# Reading an interface: minibinder mutants against a 2'-phosphotransferase

The target, a 2'-phosphotransferase from Saccharomycetales (possibly one domain of it): MPPPDKARRDVLISKALSYLLRHGAEKEKLSIDDQGYVKISDVLSHQRLKSLKTTRDDINRIVQENDKKRFTIKDDMICANQGHSLKAVKNDNLTPMTVDELNQLRIYHGTYRTKLPLIKSSGGLSKMNRNHIHFTCEQYSTCSGIRYNANVLIYINASKCIEHGIVFYKSLNNVILTSGDKDGKLSWEFIDRIVGLDGNEINKEQV

The starting design, a 79-residue minibinder: SQANLFAAQDAFMRSPKYREMERVLTEDEQDEFFDEYYQIHNRAGNLPVQRGVDLMGDIFEAMKRGEKFDQDEFVRKLQ

Structure prediction before any mutation:
């Protein structure tokens, strides 16, 4: 196997960072605070990143160049901006959203079409092992040059969600997040419309 | 080893299946895919490179079906 080039190596480092900061810190014996921050020195000495010969300059470059702004550096600490499954990480760095803000937005959850029957039969969208369900906001993302990472988009009725006690947060990188209801779900009935890659609506009742 | 983990990941990321994954999985699902691969690789210990590539393919196929990959079964069969 040839060694990865520098751009591909940066992807390997970024994915390893994401795993450690979102999910693996406790299992990998990294000290993570309640805002999701870990010492960069601890990250660099972790075997996964050490085996890639990761430097502080690599970390700085990846954080700066990441178009999705997945990470934040504060002093000698680094955190993932969203996507945590660790119970120790709280919502303290998330901004609650008002009903007025949400009513002006079109938010969706991207997935693939073969998941729709399972989402419906399970009762709705689920946060699964993570702390939140994640949504993309049309108004925050640039539409030009962005390809869909999914083959269906599930738009939700934010007003209906809020009426039923669902709280939405905005992450530092403008991802829209909710913990869902008490079971970690967002009910199927709160789904407004489902749109395929061709832009055509998929009949929600016929899923 | 960590070397095998990354070699398999790099090989998979050069494959047509990875390009399909980038197109059809959401950002969250792609993160979940790599997280699951890492968790299984850690549990498996010294997984050979080709087994790691095959594992990633199987995880992706399960995700396309909306199914949870059975980590316990995979690890058990290695032993």
């Amino acid at each position: 196997m040839p060694p990865p080039d520098k751009a591909r190596r940066d992807v390997l480092i970024s994915k390893a960072l994401s795993y450690l900061l979102r999910h693996g810190a406790e299992k990998e014996k990294l000290s993570i605070d309640d805002q999701g921050y870990v010492k960069i020195s601890d990250v660099l000495s972790h075997q996964r990143l050490k085996s890639l010969k990761t430097t502080r300059d690599d970390i700085n470059r990846i954080v700066q160049e990441n178009d999705k702004k997945r990470f934040t550096i504060k002093d000698d600490m680094i955190c993932a901006n969203q996507g945590h499954s660790l119970k120790a990480v709280k919502n303290d760095n998330l901004t609650p959203m008002t009903v007025d803000e949400l009513n002006q937005l079109r938010i969706y959850h991207g997935t693939y079409r073969t998941k729709l029957p399972l989402i419906k039969s399970s009762g709705g969208l689920s946060k699964m092992n993570r702390n939140h369900i994640h949504f993309t906001c049309e108004q925050y993302s640039t539409c030009s040059g962005i390809r869909y990472n999914a083959n269906v988009l599930i738009y939700i009725n934010a007003s209906k969600c809020i009426e039923h006690g669902i709280v939405f947060y905005k992450s530092l990188n403008n991802v829209i997040l909710t913990s869902g209801d008490k079971d970690g779900k967002l009910s199927w009935e709160f789904i407004d419309r489902i749109v395929g890659l061709d832009g055509n609506e998929i009949n929600k009742e016929q899923v | 080893s960590q070397a095998n983990l990354f070699a398999a990941q790099d090989a998979f990321m050069r494959s047509p299946k990875y390009r399909e994954m980038e197109r059809v999985l959401t950002e969250d699902e792609q993160d979940e895919f790599f997280d699951e691969y890492y968790q299984i690789h850690n549990r498996a210990g010294n997984l050979p490179v080709q087994r790691g590539v095959d594992l990633m393919g199987d995880i992706f196929e399960a995700m396309k079906r909306g199914e949870k990959f059975d980590q316990d079964e995979f690890v058990r069969k290695l032993q």

The target's site is largely helical and rich in positive charge, including Arg8, Lys15, Arg22, Lys27 and Arg48 on helices and Lys68, Arg70 and Arg130 on loops. Alongside them, Leu12, Ala16, Tyr19 and His23 offer nonpolar or ring-shaped surfaces.

All structures and binding outcomes here come from a computational model that judges predicted interfaces, not from measurement. Each mutant changes the binder, starting from the best design so far, and is compared with that design.

## 1. Phe6 to Tyr

Hypothetically, would changing Phe6 to Tyr leave this binder worse at binding the target, or better?

Result: Neither, as predicted binding stays about the same.

The starting design has no reliable placement on the target. Tyr6, in helix 1, rests against the target's Leu12, Arg48 and Leu52 and hydrogen-bonds to the Arg48 backbone. These contacts bring no clear advantage, so Phe6 stays.

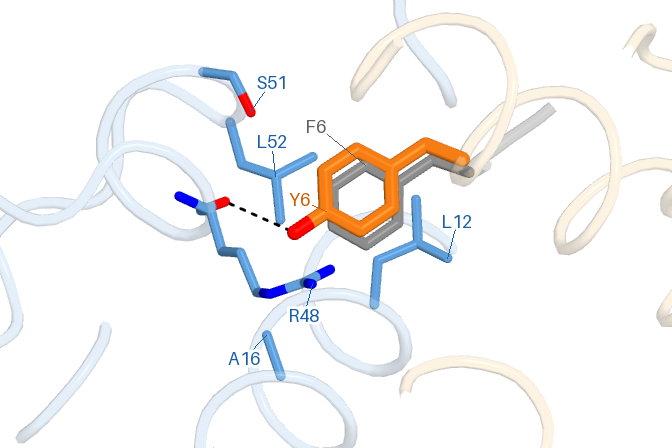
Phe6 to Tyr, with the old side chain gray, the new one orange, and target residues including Leu12, Arg48 and Leu52 blue. Here and below, any dashes link polar atoms that lie close in one sampled model; the description keeps to bonds found in a majority of the models.

## 2. Tyr38 to Gln

What is your best estimate: does Tyr38 to Gln strengthen, weaken or preserve binding?

Result: It strengthens it greatly, by the model's estimate.

The binder now has a definite placement, with Gln38 in helix 3 against the target's Tyr19. Tyrosine's bulk or its hydroxyl may fit poorly here. Gln38 is carried forward.

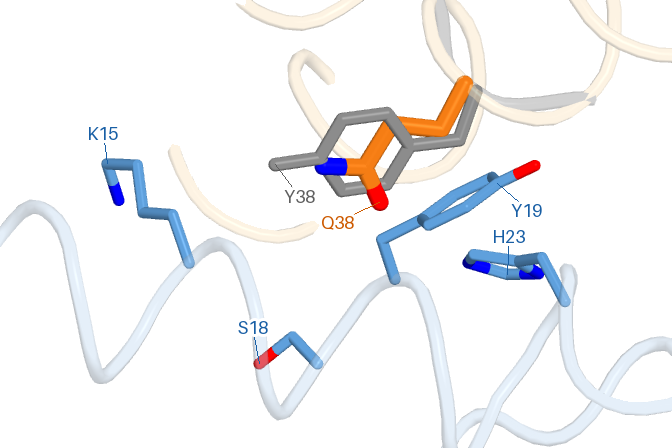
Tyr38 to Gln near the target's Lys15, Tyr19 and His23, with the old binder overlaid on the new pose.

## 3. Gln2 to Ser and Leu25 to Met

Should combining Gln2 to Ser with Leu25 to Met be avoided?

Result: Yes, predicted binding drops sharply.

Both positions lie in loops. Gln2 packs against the target's Tyr19 and Lys27, whereas Ser2 only grazes the region around its Arg48. Position 25 stays marginal. The binder shifts, and its Leu5 and Phe6 leave the target's Tyr19. Neither change can be blamed alone.

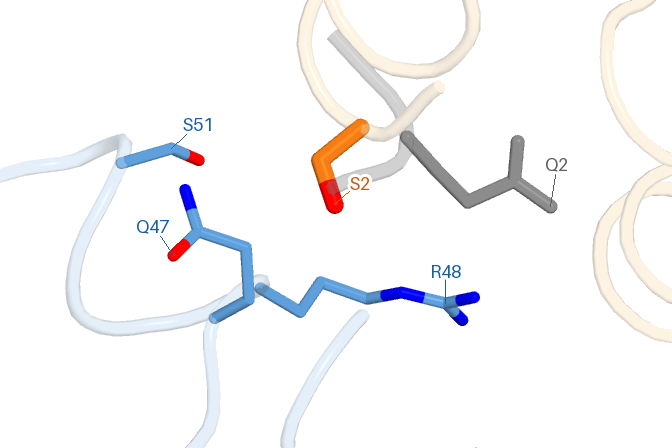
Gln2 to Ser near the target's Gln47, Arg48 and Ser51, with the binders overlaid.

## 4. Gln38 to Phe

Up, down or flat: where does Gln38 to Phe take binding?

Result: Up, in the prediction.

Gln38 touches the target's Tyr19, while Phe38, in an adjusted pose, also reaches its Lys15 and His23. The gain comes despite a lost salt bridge between binder Asp31 and target Arg22. Since a ring fits, the original tyrosine's trouble is probably its hydroxyl. Phe38 joins the best design so far.

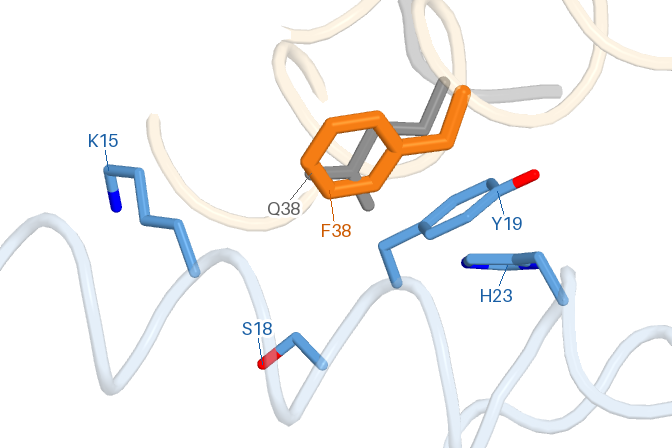
Gln38 to Phe beside the target's Lys15, Tyr19 and His23.

## 5. Phe6 to Ile and Gln39 to Tyr

Do Phe6 to Ile and Gln39 to Tyr together make a better binder?

Result: No, a far worse one is predicted.

Beforehand, Phe6 lies against the target's Ala16, Tyr19 and Arg48, and Gln39, in helix 3, against its His23. The mutant cannot be placed with confidence. Losing one ring, adding the other, or both could be responsible.

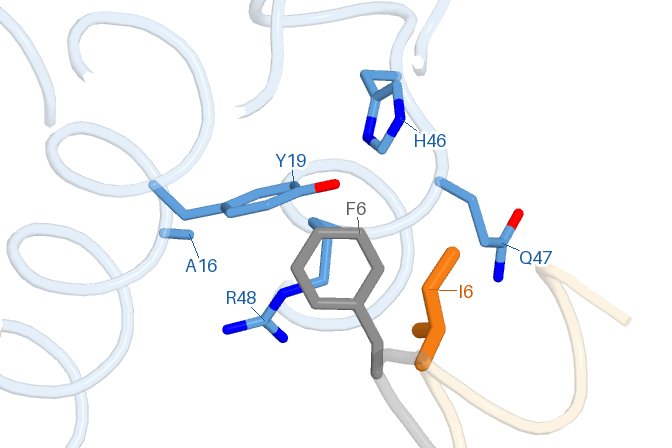
Phe6 to Ile beside the target's Ala16, Tyr19 and Arg48.

## 6. Val24 to Glu and Glu32 to Asp

Does pairing Val24 to Glu with Glu32 to Asp affect binding at all?

Result: Yes, it greatly weakens computed binding.

No dependable pose remains. Glu32, in helix 3, forms a salt bridge with the target's Arg130 that the shorter aspartate may struggle to keep. Val24, in helix 2, has no lasting target contact, but a charge there might disturb the fold. The effects cannot be separated.

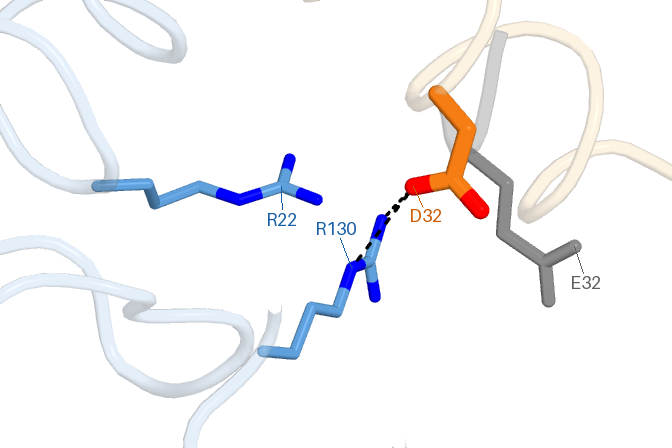
Glu32 to Asp beside the target's Arg22 and Arg130.

## 7. Glu22 to Leu

Would Glu22 to Leu leave the binder better or worse at holding its target?

Result: Far worse, according to the model.

Neither side chain at this helix 2 position consistently touches the target. Yet the binder moves, pulling its Leu5 and Phe6 off the target's Tyr19. Direct contacts do not explain why.

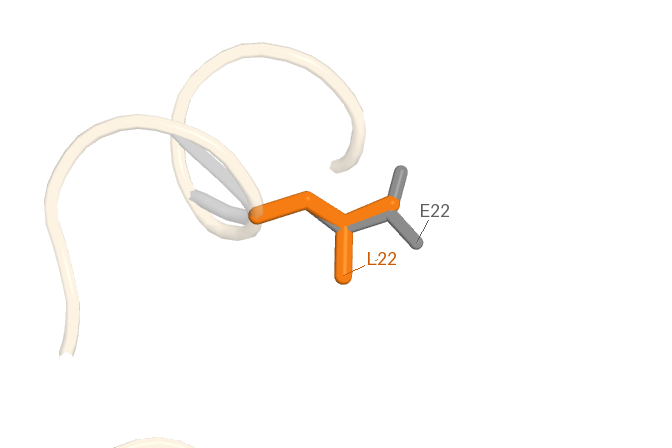
Glu22 to Leu on overlaid binders, with no target residue close enough to draw.

## 8. Glu36 to Val

Would you estimate that Glu36 to Val strengthens, weakens or preserves binding?

Result: It weakens it severely, by the computed estimate.

Glu36, in helix 3, has no stable target partner at this stage, but with valine the binder's placement becomes uncertain. Valine's poor fit in helices, or the loss of negative charge near a positive site, may contribute.

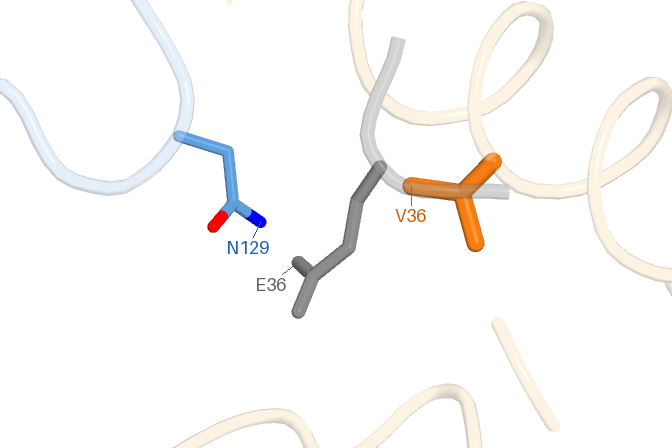
Glu36 to Val near the target's Asn129.

## 9. Asn42 to Phe

Is Asn42 to Phe a change to avoid?

Result: Yes, modelled binding drops.

Asn42, in helix 3, packs against the target's Tyr19 and hydrogen-bonds with its Tyr19, His23 backbone and Lys27. Phe42 merely leans on that lysine, suggesting that extra nonpolar surface cannot replace the polar links.

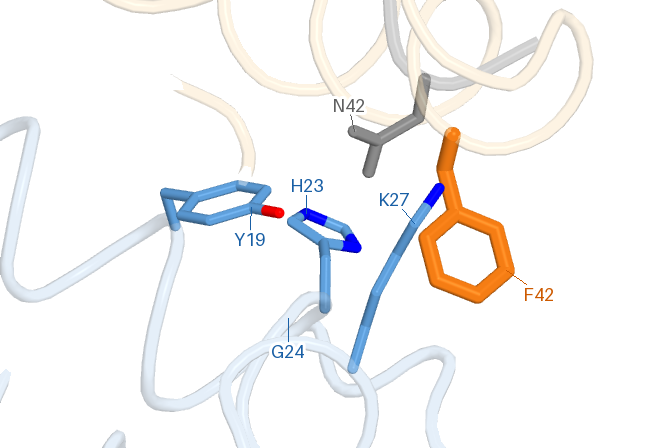
Asn42 to Phe beside the target's Tyr19, His23 and Lys27.

## 10. Gln39 to Glu

Does binding go up, go down or stay flat with Gln39 to Glu?

Result: Far down, in the prediction.

Gln39 packs against the target's His23. Glu39 instead hydrogen-bonds to it and forms a salt bridge with the target's Lys27. However, the binder shifts, and its Leu5 and Phe6 lose the target's Tyr19. An attractive local charge pair apparently fails to repay that loss.

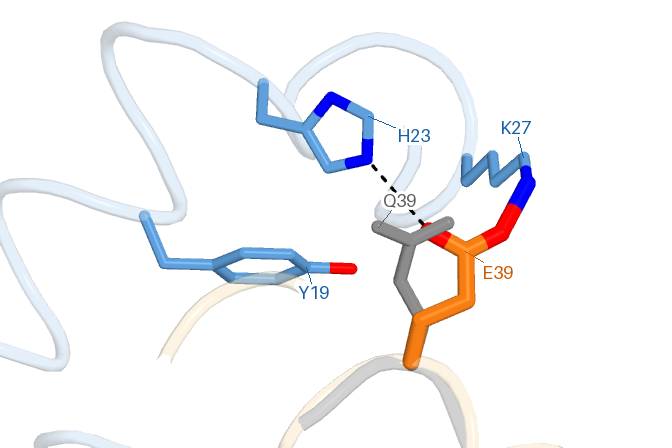
Gln39 to Glu near the target's Tyr19, His23 and Lys27, with the binders overlaid.

## 11. Leu5 to Tyr

Does Leu5 to Tyr improve this binder?

Result: No, it is expected to bind much worse.

Either side chain reaches the target's Tyr19 from helix 1. With tyrosine the pose moves, and the binder's Phe6, Phe38 and Gln39 lose the target's Ala16, Lys15 and His23, respectively. The larger ring may wedge the surfaces apart.

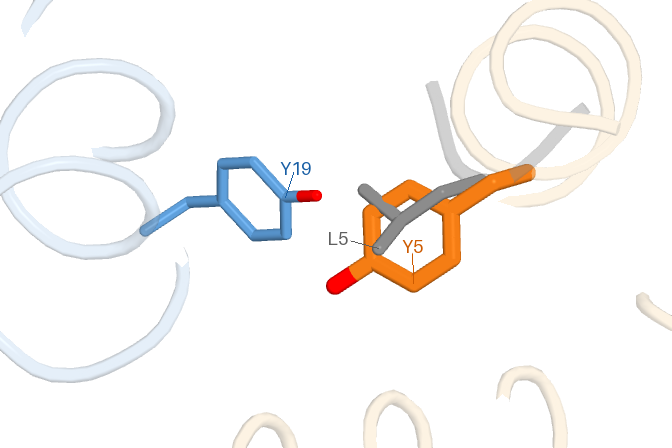
Leu5 to Tyr beside the target's Tyr19.

## 12. Lys68 to Leu

Does changing the binder's Lys68 to Leu do anything to binding?

Result: Not really, it is predicted to be about neutral.

This loop lysine has no persistent target contact, and leucine only brushes the target's Lys115, Leu118 and Met128. Such glancing contact seems to matter little, and the lysine stays.

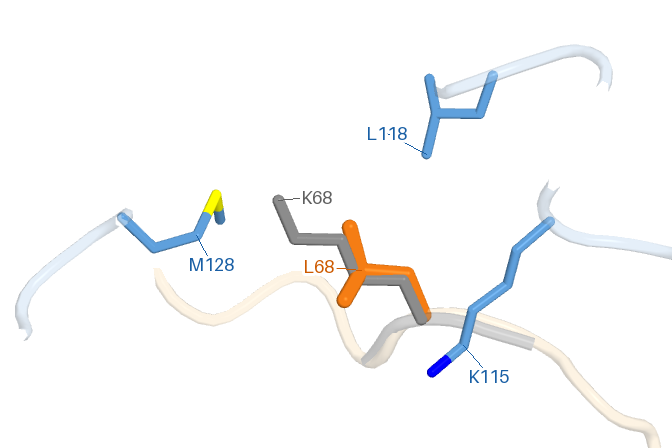
Lys68 to Leu near the target's Lys115, Leu118 and Met128, with the binders overlaid.

## 13. Phe6 to Tyr

With Phe38 now in the binder, would Phe6 to Tyr loosen its grip on the target or tighten it?

Result: It loosens it greatly, the model predicts.

Phe6 sits against the target's Ala16, Tyr19 and Arg48. Tyr6 moves to its Leu12 and Leu52 and hydrogen-bonds to the Arg48 backbone. As the binder slides, its Leu5 loses the target's Tyr19. A change that is neutral in the starting design probably hurts now because there is a good arrangement to disrupt.

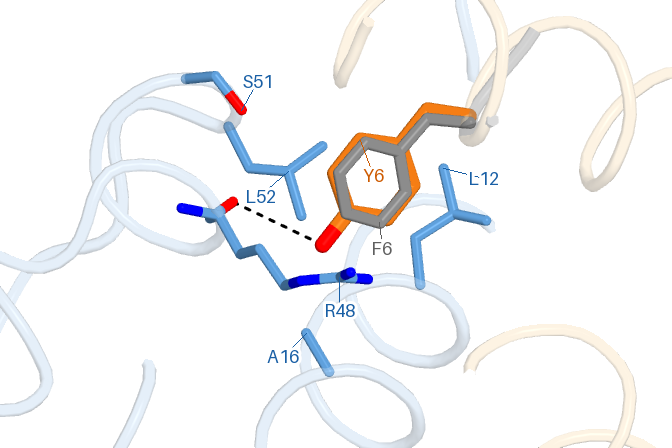
Phe6 to Tyr near the target's Leu12, Arg48 and Leu52, with the binders overlaid.

## 14. Met13 to Ile

What is your estimate for Met13 to Ile: stronger, weaker or unchanged binding?

Result: Weaker, by this prediction.

Met13, in helix 1, lies against the target's Leu12, while Ile13 meets its Arg8 instead. Methionine's longer, flexible chain probably reaches the nonpolar leucine more easily.

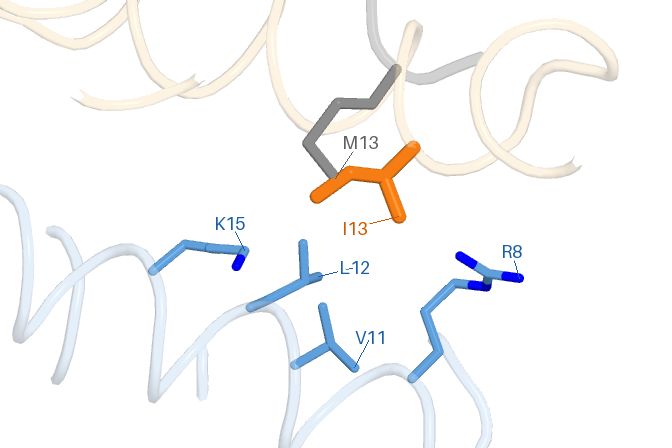
Met13 to Ile beside the target's Arg8 and Leu12.

## 15. Ser1 to Lys and Phe6 to Tyr

Should you steer clear of Ser1 to Lys together with Phe6 to Tyr?

Result: Yes, computed binding falls steeply.

Ser1, at the binder's tip, only skims the target's Glu28, while Phe6 packs against its Ala16, Tyr19 and Arg48. The mutant finds no convincing pose. Mutant 13 makes Tyr6 the likely culprit, though Lys1 may contribute.

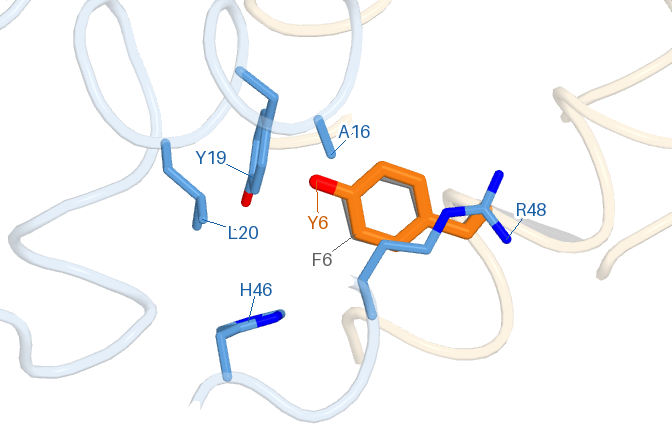
Phe6 to Tyr near the target's Ala16, Tyr19 and Arg48, with the mutant overlaid on the earlier pose.

## 16. Thr26 to Ser

Up, down or flat: how does binding respond to Thr26 to Ser?

Result: About flat, as modelled.

Thr26, in a loop, makes no regular target contact here. Ser26 settles against the target's Tyr112 and Asn149 without evident benefit, so threonine stays.

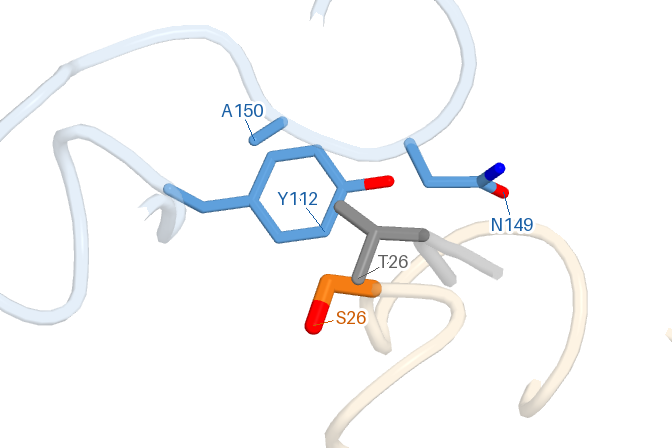
Thr26 to Ser beside the target's Tyr112 and Asn149.

## 17. Gln2 to Ser and Phe69 to Val

Do Gln2 to Ser and Phe69 to Val make this a better binder?

Result: Yes, they are predicted to.

Gln2 packs against the target's Tyr19, Lys27 and Glu28. Ser2 keeps the Tyr19 contact and still hydrogen-bonds to Glu28. In a binder loop, Phe69 has no steady partner, whereas Val69's backbone hydrogen-bonds to the target's Asn129. Binder Asn42 loses its bond to the target's His23 backbone. Both changes are carried forward, and neither can claim the credit alone.

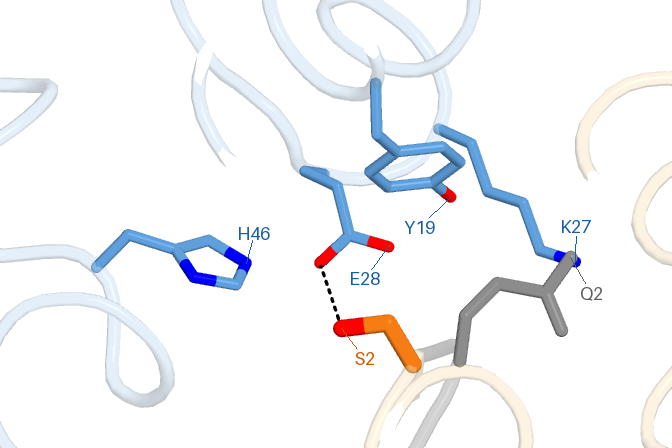
Gln2 to Ser beside the target's Tyr19, Lys27 and Glu28.

## 18. Phe6 to Tyr

In this updated design, does Phe6 to Tyr make any difference?

Result: Yes, it greatly weakens predicted binding.

Where Phe6 nestles against the target's Ala16, Tyr19 and Arg48, Tyr6 hardly reaches Arg48. The binder's Met13 and Gln39 also lose the target's Lys15 and Ser85, respectively. The added hydroxyl again seems incompatible with this patch.

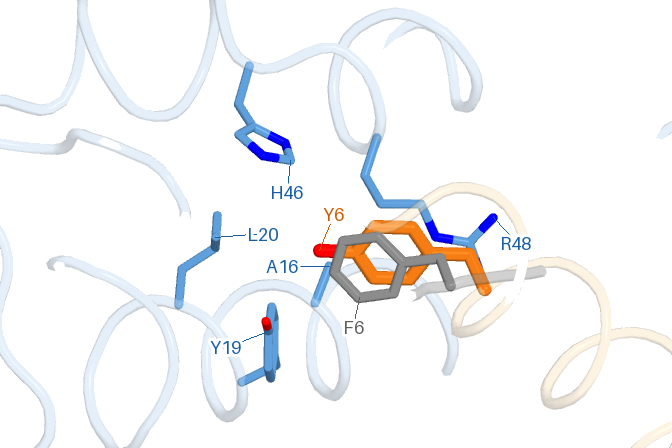
Phe6 to Tyr beside the target's Ala16, Tyr19 and Arg48.

## What this target wants

The best design overall is mutant 17, carrying Gln2 to Ser, Tyr38 to Phe and Phe69 to Val. It has a confidently modelled interface and is predicted to bind far better than the start.

Its sequence: SSANLFAAQDAFMRSPKYREMERVLTEDEQDEFFDEYFQIHNRAGNLPVQRGVDLMGDIFEAMKRGEKVDQDEFVRKLQ

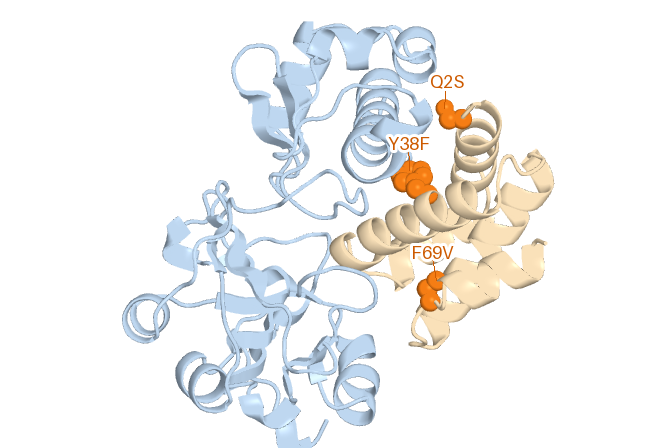
The final complex, with the target pale blue, the binder pale orange, and side chains that differ from the start as orange spheres.

The predictions favor a binder that surrounds the target's Tyr19, here using Ser2, Leu5, Phe6, Phe38 and Asn42. Binder positions 6 and 38 do best with rings lacking a hydroxyl, position 5 with leucine over tyrosine, and position 13 with flexible methionine. Neutral amides suit positions 39 and 42, while Ser2 and Val69 are supported only as a pair.

Acidic binder residues complement the positive site: Asp10 pairs with the target's Arg48, Asp28 with its Lys68, Asp31 with its Arg22 and Arg70, and Asp35 with its Arg22 and Arg130, though none of these aspartates is varied here.

The predictions argue against tyrosine at binder positions 5, 6 or 38, against Glu22 to Leu or Glu36 to Val, and against any new contact that comes at the price of drawing helix 1 off the target's Tyr19.